Side-chain changes in a minibinder against a Rhizobium DUF982 protein

A cysteine, the only one in the target sequence, lies among leucines and a valine on a helical surface bordered by acidic residues. The target is a DUF982 domain-containing protein from Rhizobium, and the binder is a 76-residue helical miniprotein. All structures and effects here are computed predictions, and real binding may differ.

Target sequence: MLVTSILETELAVLSLSVQSWYRHYKAKPDDKRSEMICSAALDLFNRGHRTQEELTGMLIARFPLATVDIFIAPASPVVH

Starting binder: MKKTKEELLKELIKIAEEEAKKDPKQSNYLKLIKGYIESGEPKAYKEAFKKAVEAASDRKAIKKIFTLLVLYNLLN

Here is the predicted structure of the unmutated complex.
């Protein structure tokens, strides 16, 4: 089911969860990091994870900063 | 390449303009979003982002708006 509307309180929960991810890893704000973590938070929310505590915990556990940075990094020139 | 809060709000307006092109009923949201941003009040950006989410036509738009909100809140 596609969620096309979000209550104001749900938007705040989602935003705080992503901010907590940044705070946990002490990561500098970055467009690509934010795109990945925001997409992940919305996907978890759509799967039924609705509390700030649950979303924050899952984001931190599943998307460590090093893993995120690997996924958003430019392609390696190792391919011949 | 540092983005500013002003640049993020301009991107929000661009999204609202795109939504208004898809559905003329959304023109009232565009007016509200621009009004909040132009007011310069400290709390106004929250209302602008809220209205943009309310106006969003699909999940792709919601993701863009939410990403802008998060980036906005991380800046001083």
């Amino acid at each position: 089911m596609l969620v096309t509307s979000i209550l104001e309180t749900e938007l705040a929960v989602l935003s705080l969860s992503v901010q907590s991810w940044y705070r946990h890893y002490k990561a500098k704000p970055d467009d690509k990091r934010s795109e990945m973590i925001c997409s992940a938070a919305l996907d978890l929310f759509n799967r039924g994870h609705r509390t700030q505590e649950e979303l924050t915990g899952m984001l931190i556990a599943r998307f460590p900063l090093a893993t995120v940075d690997i996924f958003i990094a430019p392609a390696s020139p190792v391919v011949h | 390449m540092k983005k500013t809060k002003e640049e993020l709000l301009k991107e929000l307006i661009k999204i609202a303009e795109e939504e208004a092109k898809k559905d003329p009923k959304q023109s009232n949201y565009l007016k509200l979003i621009k009004g909040y941003i132009e007011s310069g009040e400290p709390k106004a950006y929250k209302e602008a982002f809220k209205k943009a989410v309310e106006a969003a036509s699909d999940r792709k738009a919601i993701k863009k708006i939410f990403t802008l909100l998060v980036l906005y809140n991380l800046l001083n």

At the start, helix 4 of the binder lays F66 and V70 against this cysteine, target C38, and its neighbours. Binder K3 and K50 form salt bridges with target D31 and E8, respectively. Each round changes the running best, initially the starting binder, and is compared with it.

In round 1, G35->A is predicted to weaken affinity for the target greatly. The glycine sits in binder helix 2 with no lasting target contact, and the variant cannot be placed reliably on the target. The contacts do not explain this, though the added methyl may disturb the binder's own fold. The change is dropped.

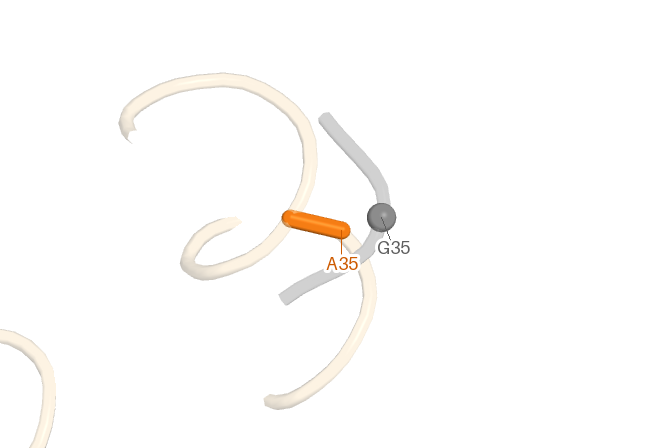
G35->A overlaid on the earlier pose, with the old side chain gray and the new orange; target residues, blue in close-ups, are too distant to appear. In every panel, a dashed line is a polar contact in that particular model; a bond that most other predictions lack is treated as absent in the text.

Carrying K63->A/L71->P in round 2, the design is expected to bind far more weakly than the running best. In helix 4, K63 hydrogen-bonds to target S39 and rests on L42, while L71 lies against target D31 and S34. The variant has no dependable binding mode and is set aside. Proline may distort the helix and alanine has little reach, but their effects are not separated.

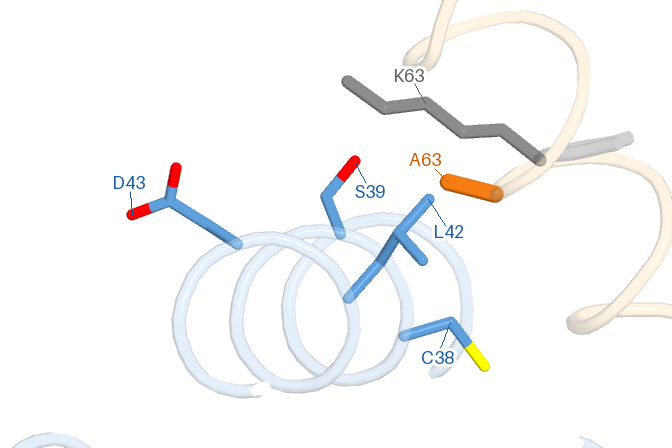
K63->A beside target C38, S39, L42 and D43.

Should K63->W/F66->N be made, as in round 3, recognition of the target is predicted to deteriorate sharply. Binder F66 covers target L11, L14, S15, V18, C38 and L42, a mostly nonpolar patch that probably suits asparagine poorly. The bulky tryptophan may also contribute. No convincing complex emerges, and neither change is kept.

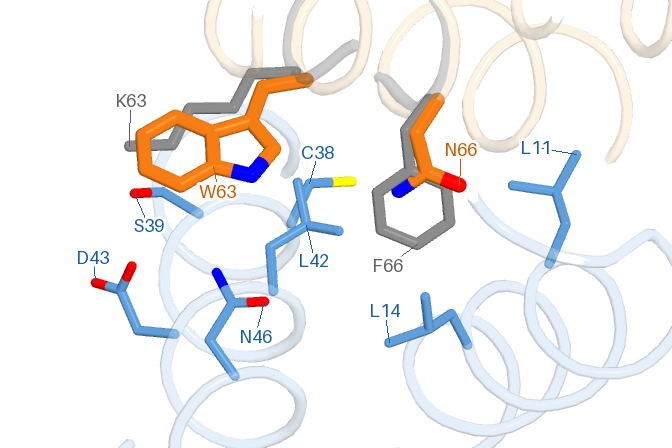
K63->W/F66->N overlaid on the earlier pose, with target L11, L14, C38, S39 and L42.

Introduced in round 4, I62->H compromises the modelled affinity and is discarded. I62, in helix 4, has no persistent target contact at this stage, yet histidine leaves the binder's placement uncertain. Lost contacts cannot account for this; the position may need a nonpolar side chain.

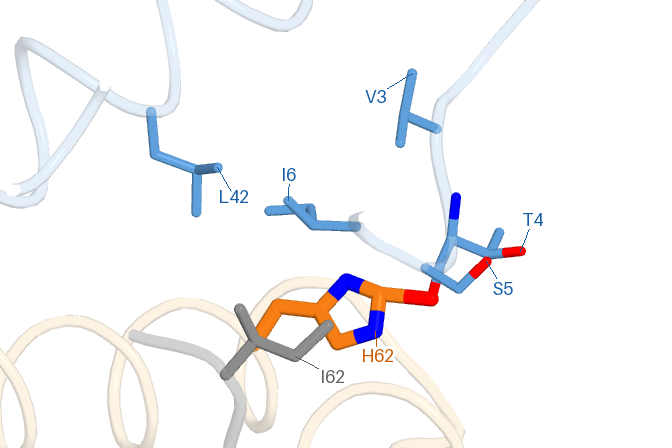
I62->H near target V3, T4, S5, I6 and L42.

For round 5, the model suggests that K3->I/A56->L/R59->E/L74->F severely hinders recognition of the target. Isoleucine cannot keep the K3 salt bridge to target D31, and phenylalanine enlarges a side chain that meets target Y22 and P29. Binder A56 lies in a loop without a steady partner, and R59 only grazes target N46. Losing positive charge near an acidic surface may hurt, but no reliable complex is available to show it. The starting binder stays.

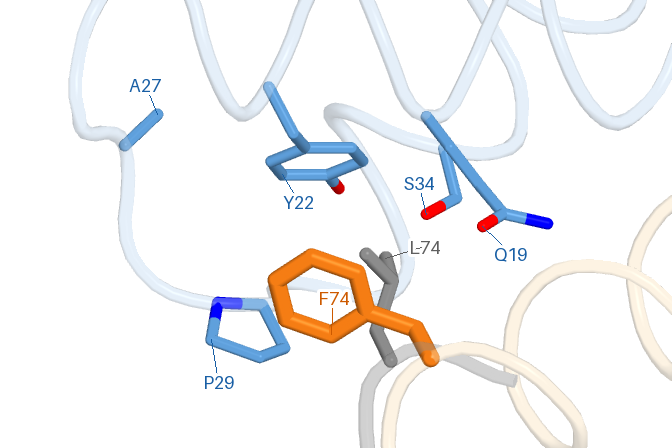
L74->F with target Q19, Y22, A27, P29 and S34.

The predicted binding outcome for V53->I/F66->L/T67->P/N73->G in round 6 is a loss. The binder shifts, and its residue 53 brushes target L7 instead of L11. L66 holds only target L14, S15 and C38, P67 exchanges target E35 for C38, and G73 lacks the hydrogen bond to target S15. Binder V70 and L71 gain contacts, but E54 approaches the like-charged target E8. Proline and glycine may also destabilize helix 4. The set is rejected.

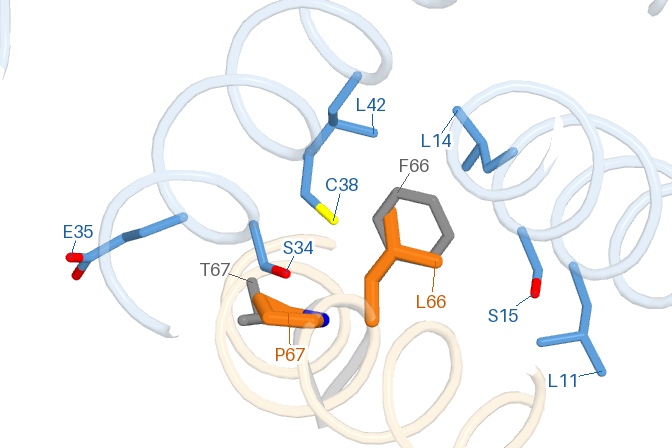
F66->L/T67->P facing target L11, L14, S15, S34, E35, C38 and L42.

In round 7, V70->Y greatly weakens the computed affinity and is not retained. The valine fits against target S15, V18 and C38 in the middle of the site. With tyrosine, no trustworthy arrangement is found, plausibly because the ring is too large for this space.

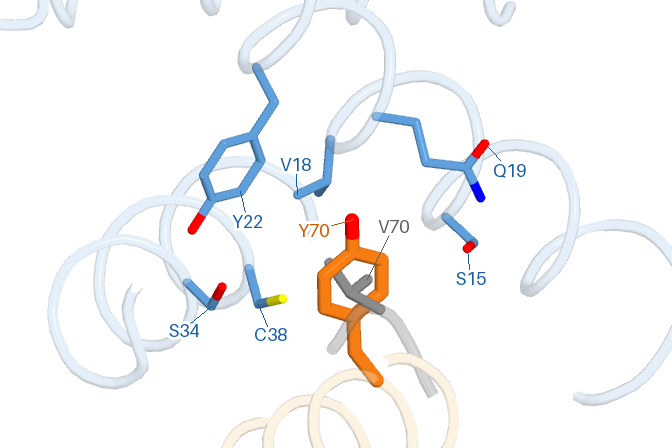
V70->Y among target S15, V18, Q19, Y22, S34 and C38.

Carrying M1->S/K2->M in round 8, the design is predicted to bind far more strongly than the running best. Neither original residue, in the binder's N-terminal loop, holds the target steadily. Afterwards S1 just brushes target D30 and D31, and M2 has no stable partner, so the contacts do not explain so large a gain. Both changes are carried forward.

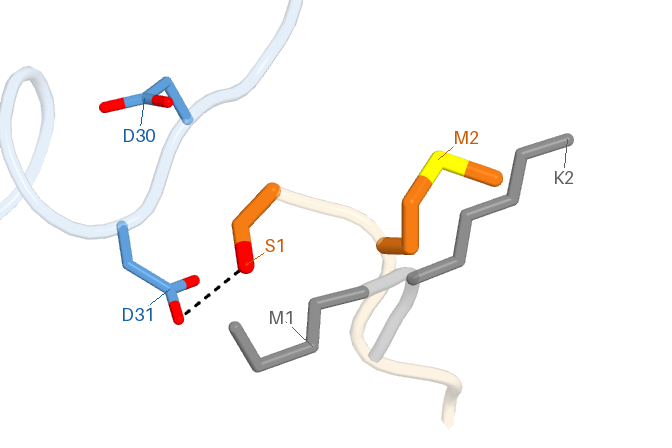
M1->S/K2->M near target D30 and D31, with the earlier binder overlaid on the variant's pose.

Should L71->K be made, as in round 9, recognition is expected to deteriorate markedly. The lysine trades leucine's packing against target D31 and S34 for a salt bridge to D31. Binder K63 gains a bridge to target E35, but binder K3 and K50 lose theirs to D31 and E8. K71 may simply displace K3 while sacrificing useful packing. Leucine is retained.

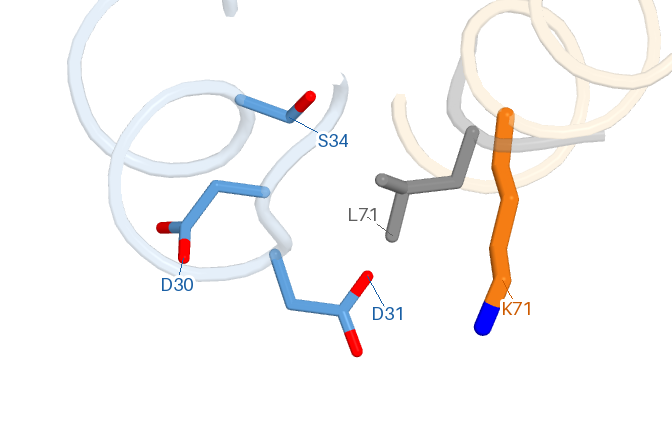
L71->K beside target D30, D31 and S34.

Introduced in round 10, K63->L gives an improved predicted affinity. Leucine gives up the hydrogen bond to target S39 but nestles against E35, C38, S39 and L42. Binder R59 now hydrogen-bonds to the side chain and backbone of target S39, and F66 reaches target A41. Broader packing, with the serine still satisfied, probably underlies the gain. L63 joins the running best.

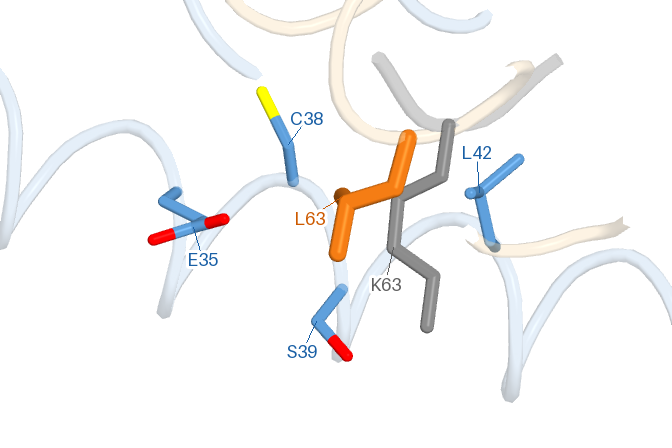
K63->L against target E35, C38, S39 and L42.

For round 11, the model suggests that Y45->Q/K50->V/F66->L/L69->Y enhances recognition. In helix 3, residue 45 stays off the interface and V50, like the lysine, touches target E8. L66 keeps target L14, S15, C38 and L42 but not A41, and Y69 covers target L11 and S15 as leucine does. Binder K3 gains packing with target D31, while N73 loses its hydrogen bond to S15. No single change can be credited, and all four are carried forward. Leucine at 66 is evidently acceptable here, which hints that its companions matter in round 6.

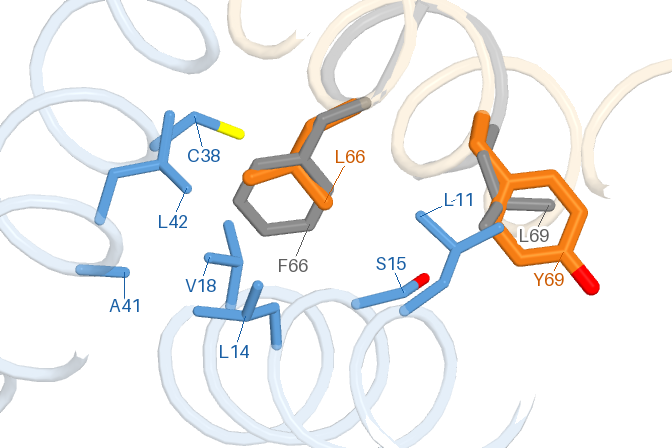
F66->L/L69->Y with target L11, L14, S15, V18, C38, A41 and L42.

The computed binding outcome for V53->A in round 12 is a wash. In helix 3, valine leans on target I6, whereas alanine meets L11, and binder I62 also loses I6. The gained and lost nonpolar contacts may roughly cancel. The running best keeps valine.

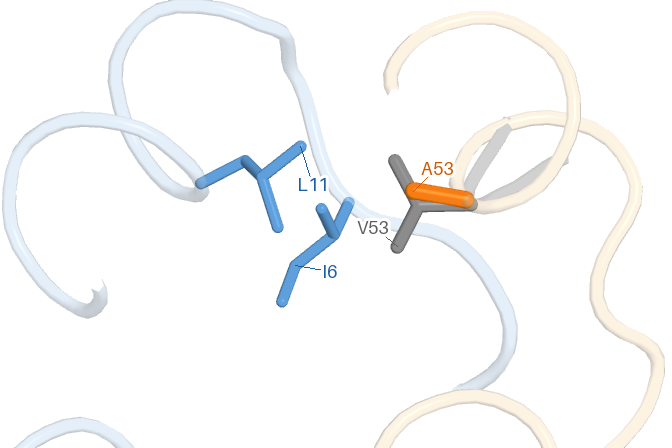
V53->A with target I6 and L11.

In round 13, D58->S leaves the predicted affinity about as it is. Neither side chain at this binder loop position engages the target consistently, which probably explains why removing the charge matters little. The change is not adopted.

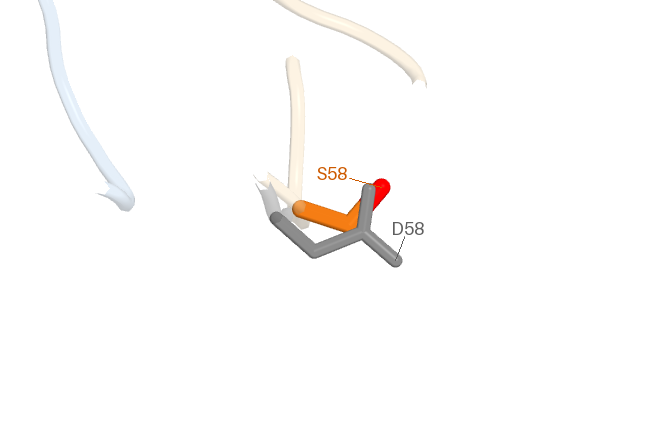
D58->S, with no target residue near enough to draw.

Carrying S1->H/K3->N/V50->Y/I62->M in round 14, the design is expected to bind much like the running best. N3 loses the salt bridge and packing with target D31, but H1 skims that aspartate and binder M2 makes a backbone hydrogen bond with it. Y50 touches target L11 as well as E8, and M62 preserves the packing against target I6 and L42. The additions may offset the lost bridge, and the running best stands.

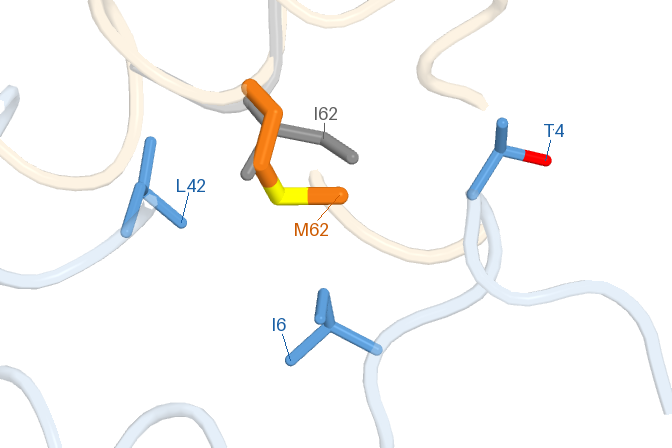
I62->M beside target T4, I6 and L42.

Should F49->I be made, as in round 15, modelled recognition deteriorates. F49, in helix 3, makes only glancing contact with target L11, and isoleucine makes none that lasts. So small a difference explains little; the ring may instead support the binder's own helices. Phenylalanine stays.

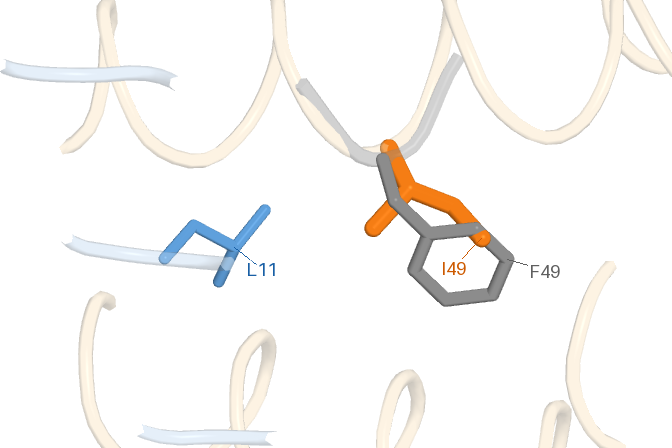
F49->I near target L11.

Introduced in round 16, F49->V/L63->V/L66->Y/Y69->H heavily compromises the predicted affinity. V49 meets target L11, but V63 retains only target S39 and H69 only L11. Y66 hydrogen-bonds to the backbone of target L14 while losing S15. Binder I62 also comes away from target I6 and L42, and N73 from Q19. Thinner packing along helix 4 is a likely cause, and the set is dropped.

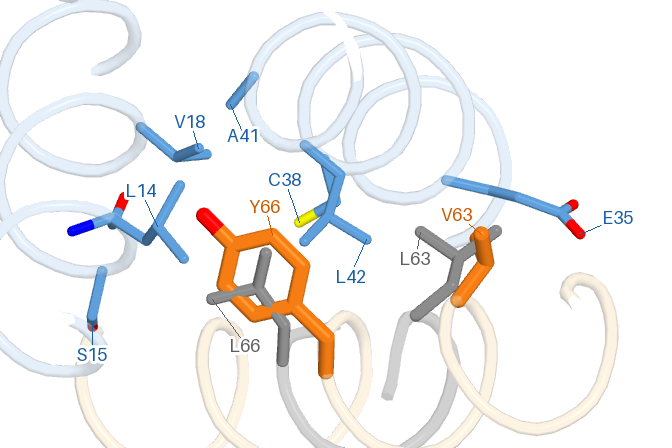
L63->V/L66->Y with target L14, S15, V18, E35, C38, A41 and L42.

For round 17, the model suggests that F49->Y/E54->L/Y69->M/L74->V strongly hinders recognition. M69 still meets target L11 and S15, and V74 still meets Q19, Y22 and P29. L54 settles more closely onto target I6, binder V70 gains Y22, and Y49 loses only a marginal touch on L11. These contacts do not explain the decline, although every variant replacing F49 fares worse. None of the changes is kept.

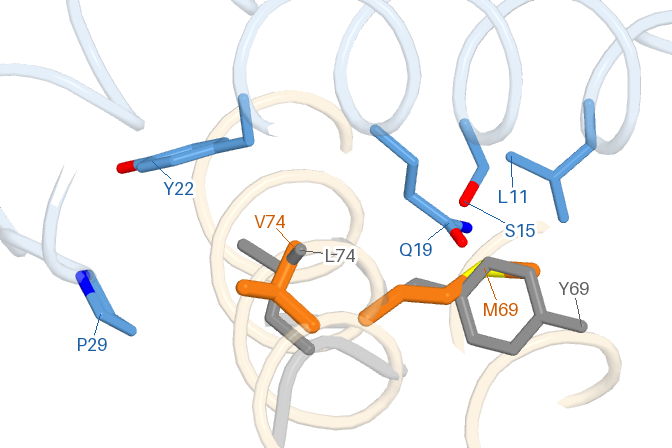
Y69->M/L74->V with target L11, S15, Q19, Y22 and P29.

The best design overall comes from round 11 and carries M1->S/K2->M/Y45->Q/K50->V/K63->L/F66->L/L69->Y. It is predicted to bind far better than the start, with a confidently modelled interface.

Final binder: SMKTKEELLKELIKIAEEEAKKDPKQSNYLKLIKGYIESGEPKAQKEAFVKAVEAASDRKAILKILTLYVLYNLLN

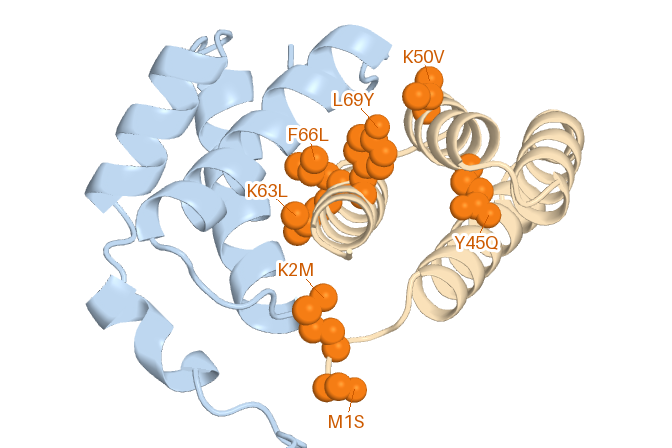
The whole final complex, with the target pale blue, the binder pale orange and side chains that differ from the start as orange spheres.

The predictions favor an unbroken helix 4 presenting a nonpolar face to the surface around target C38. Binder L63, L66 and V70 carry the centre: leucine outperforms lysine at 63, leucine or phenylalanine serves at 66, and 70 suits a compact valine. Around them, they favor isoleucine or methionine at 62 against target I6 and L42, tyrosine or leucine at 69 over L11, leucine at 71 against D31 and S34, and leucine at 74 against Y22 and P29. At the rim, binder K3 and R59 pair with target D31 and D43, although the K3 bridge appears replaceable. S1 and M2 are favored together, for reasons the contacts leave open.

The predictions disfavor tyrosine at 70, histidine at 62 and lysine at 71, even with its new salt bridge. Proline in helix 4 and asparagine or tyrosine at 66 also look unfavorable, though each appears only alongside other changes. Binder G35 and F49 are best left alone, despite having little or no contact with the target.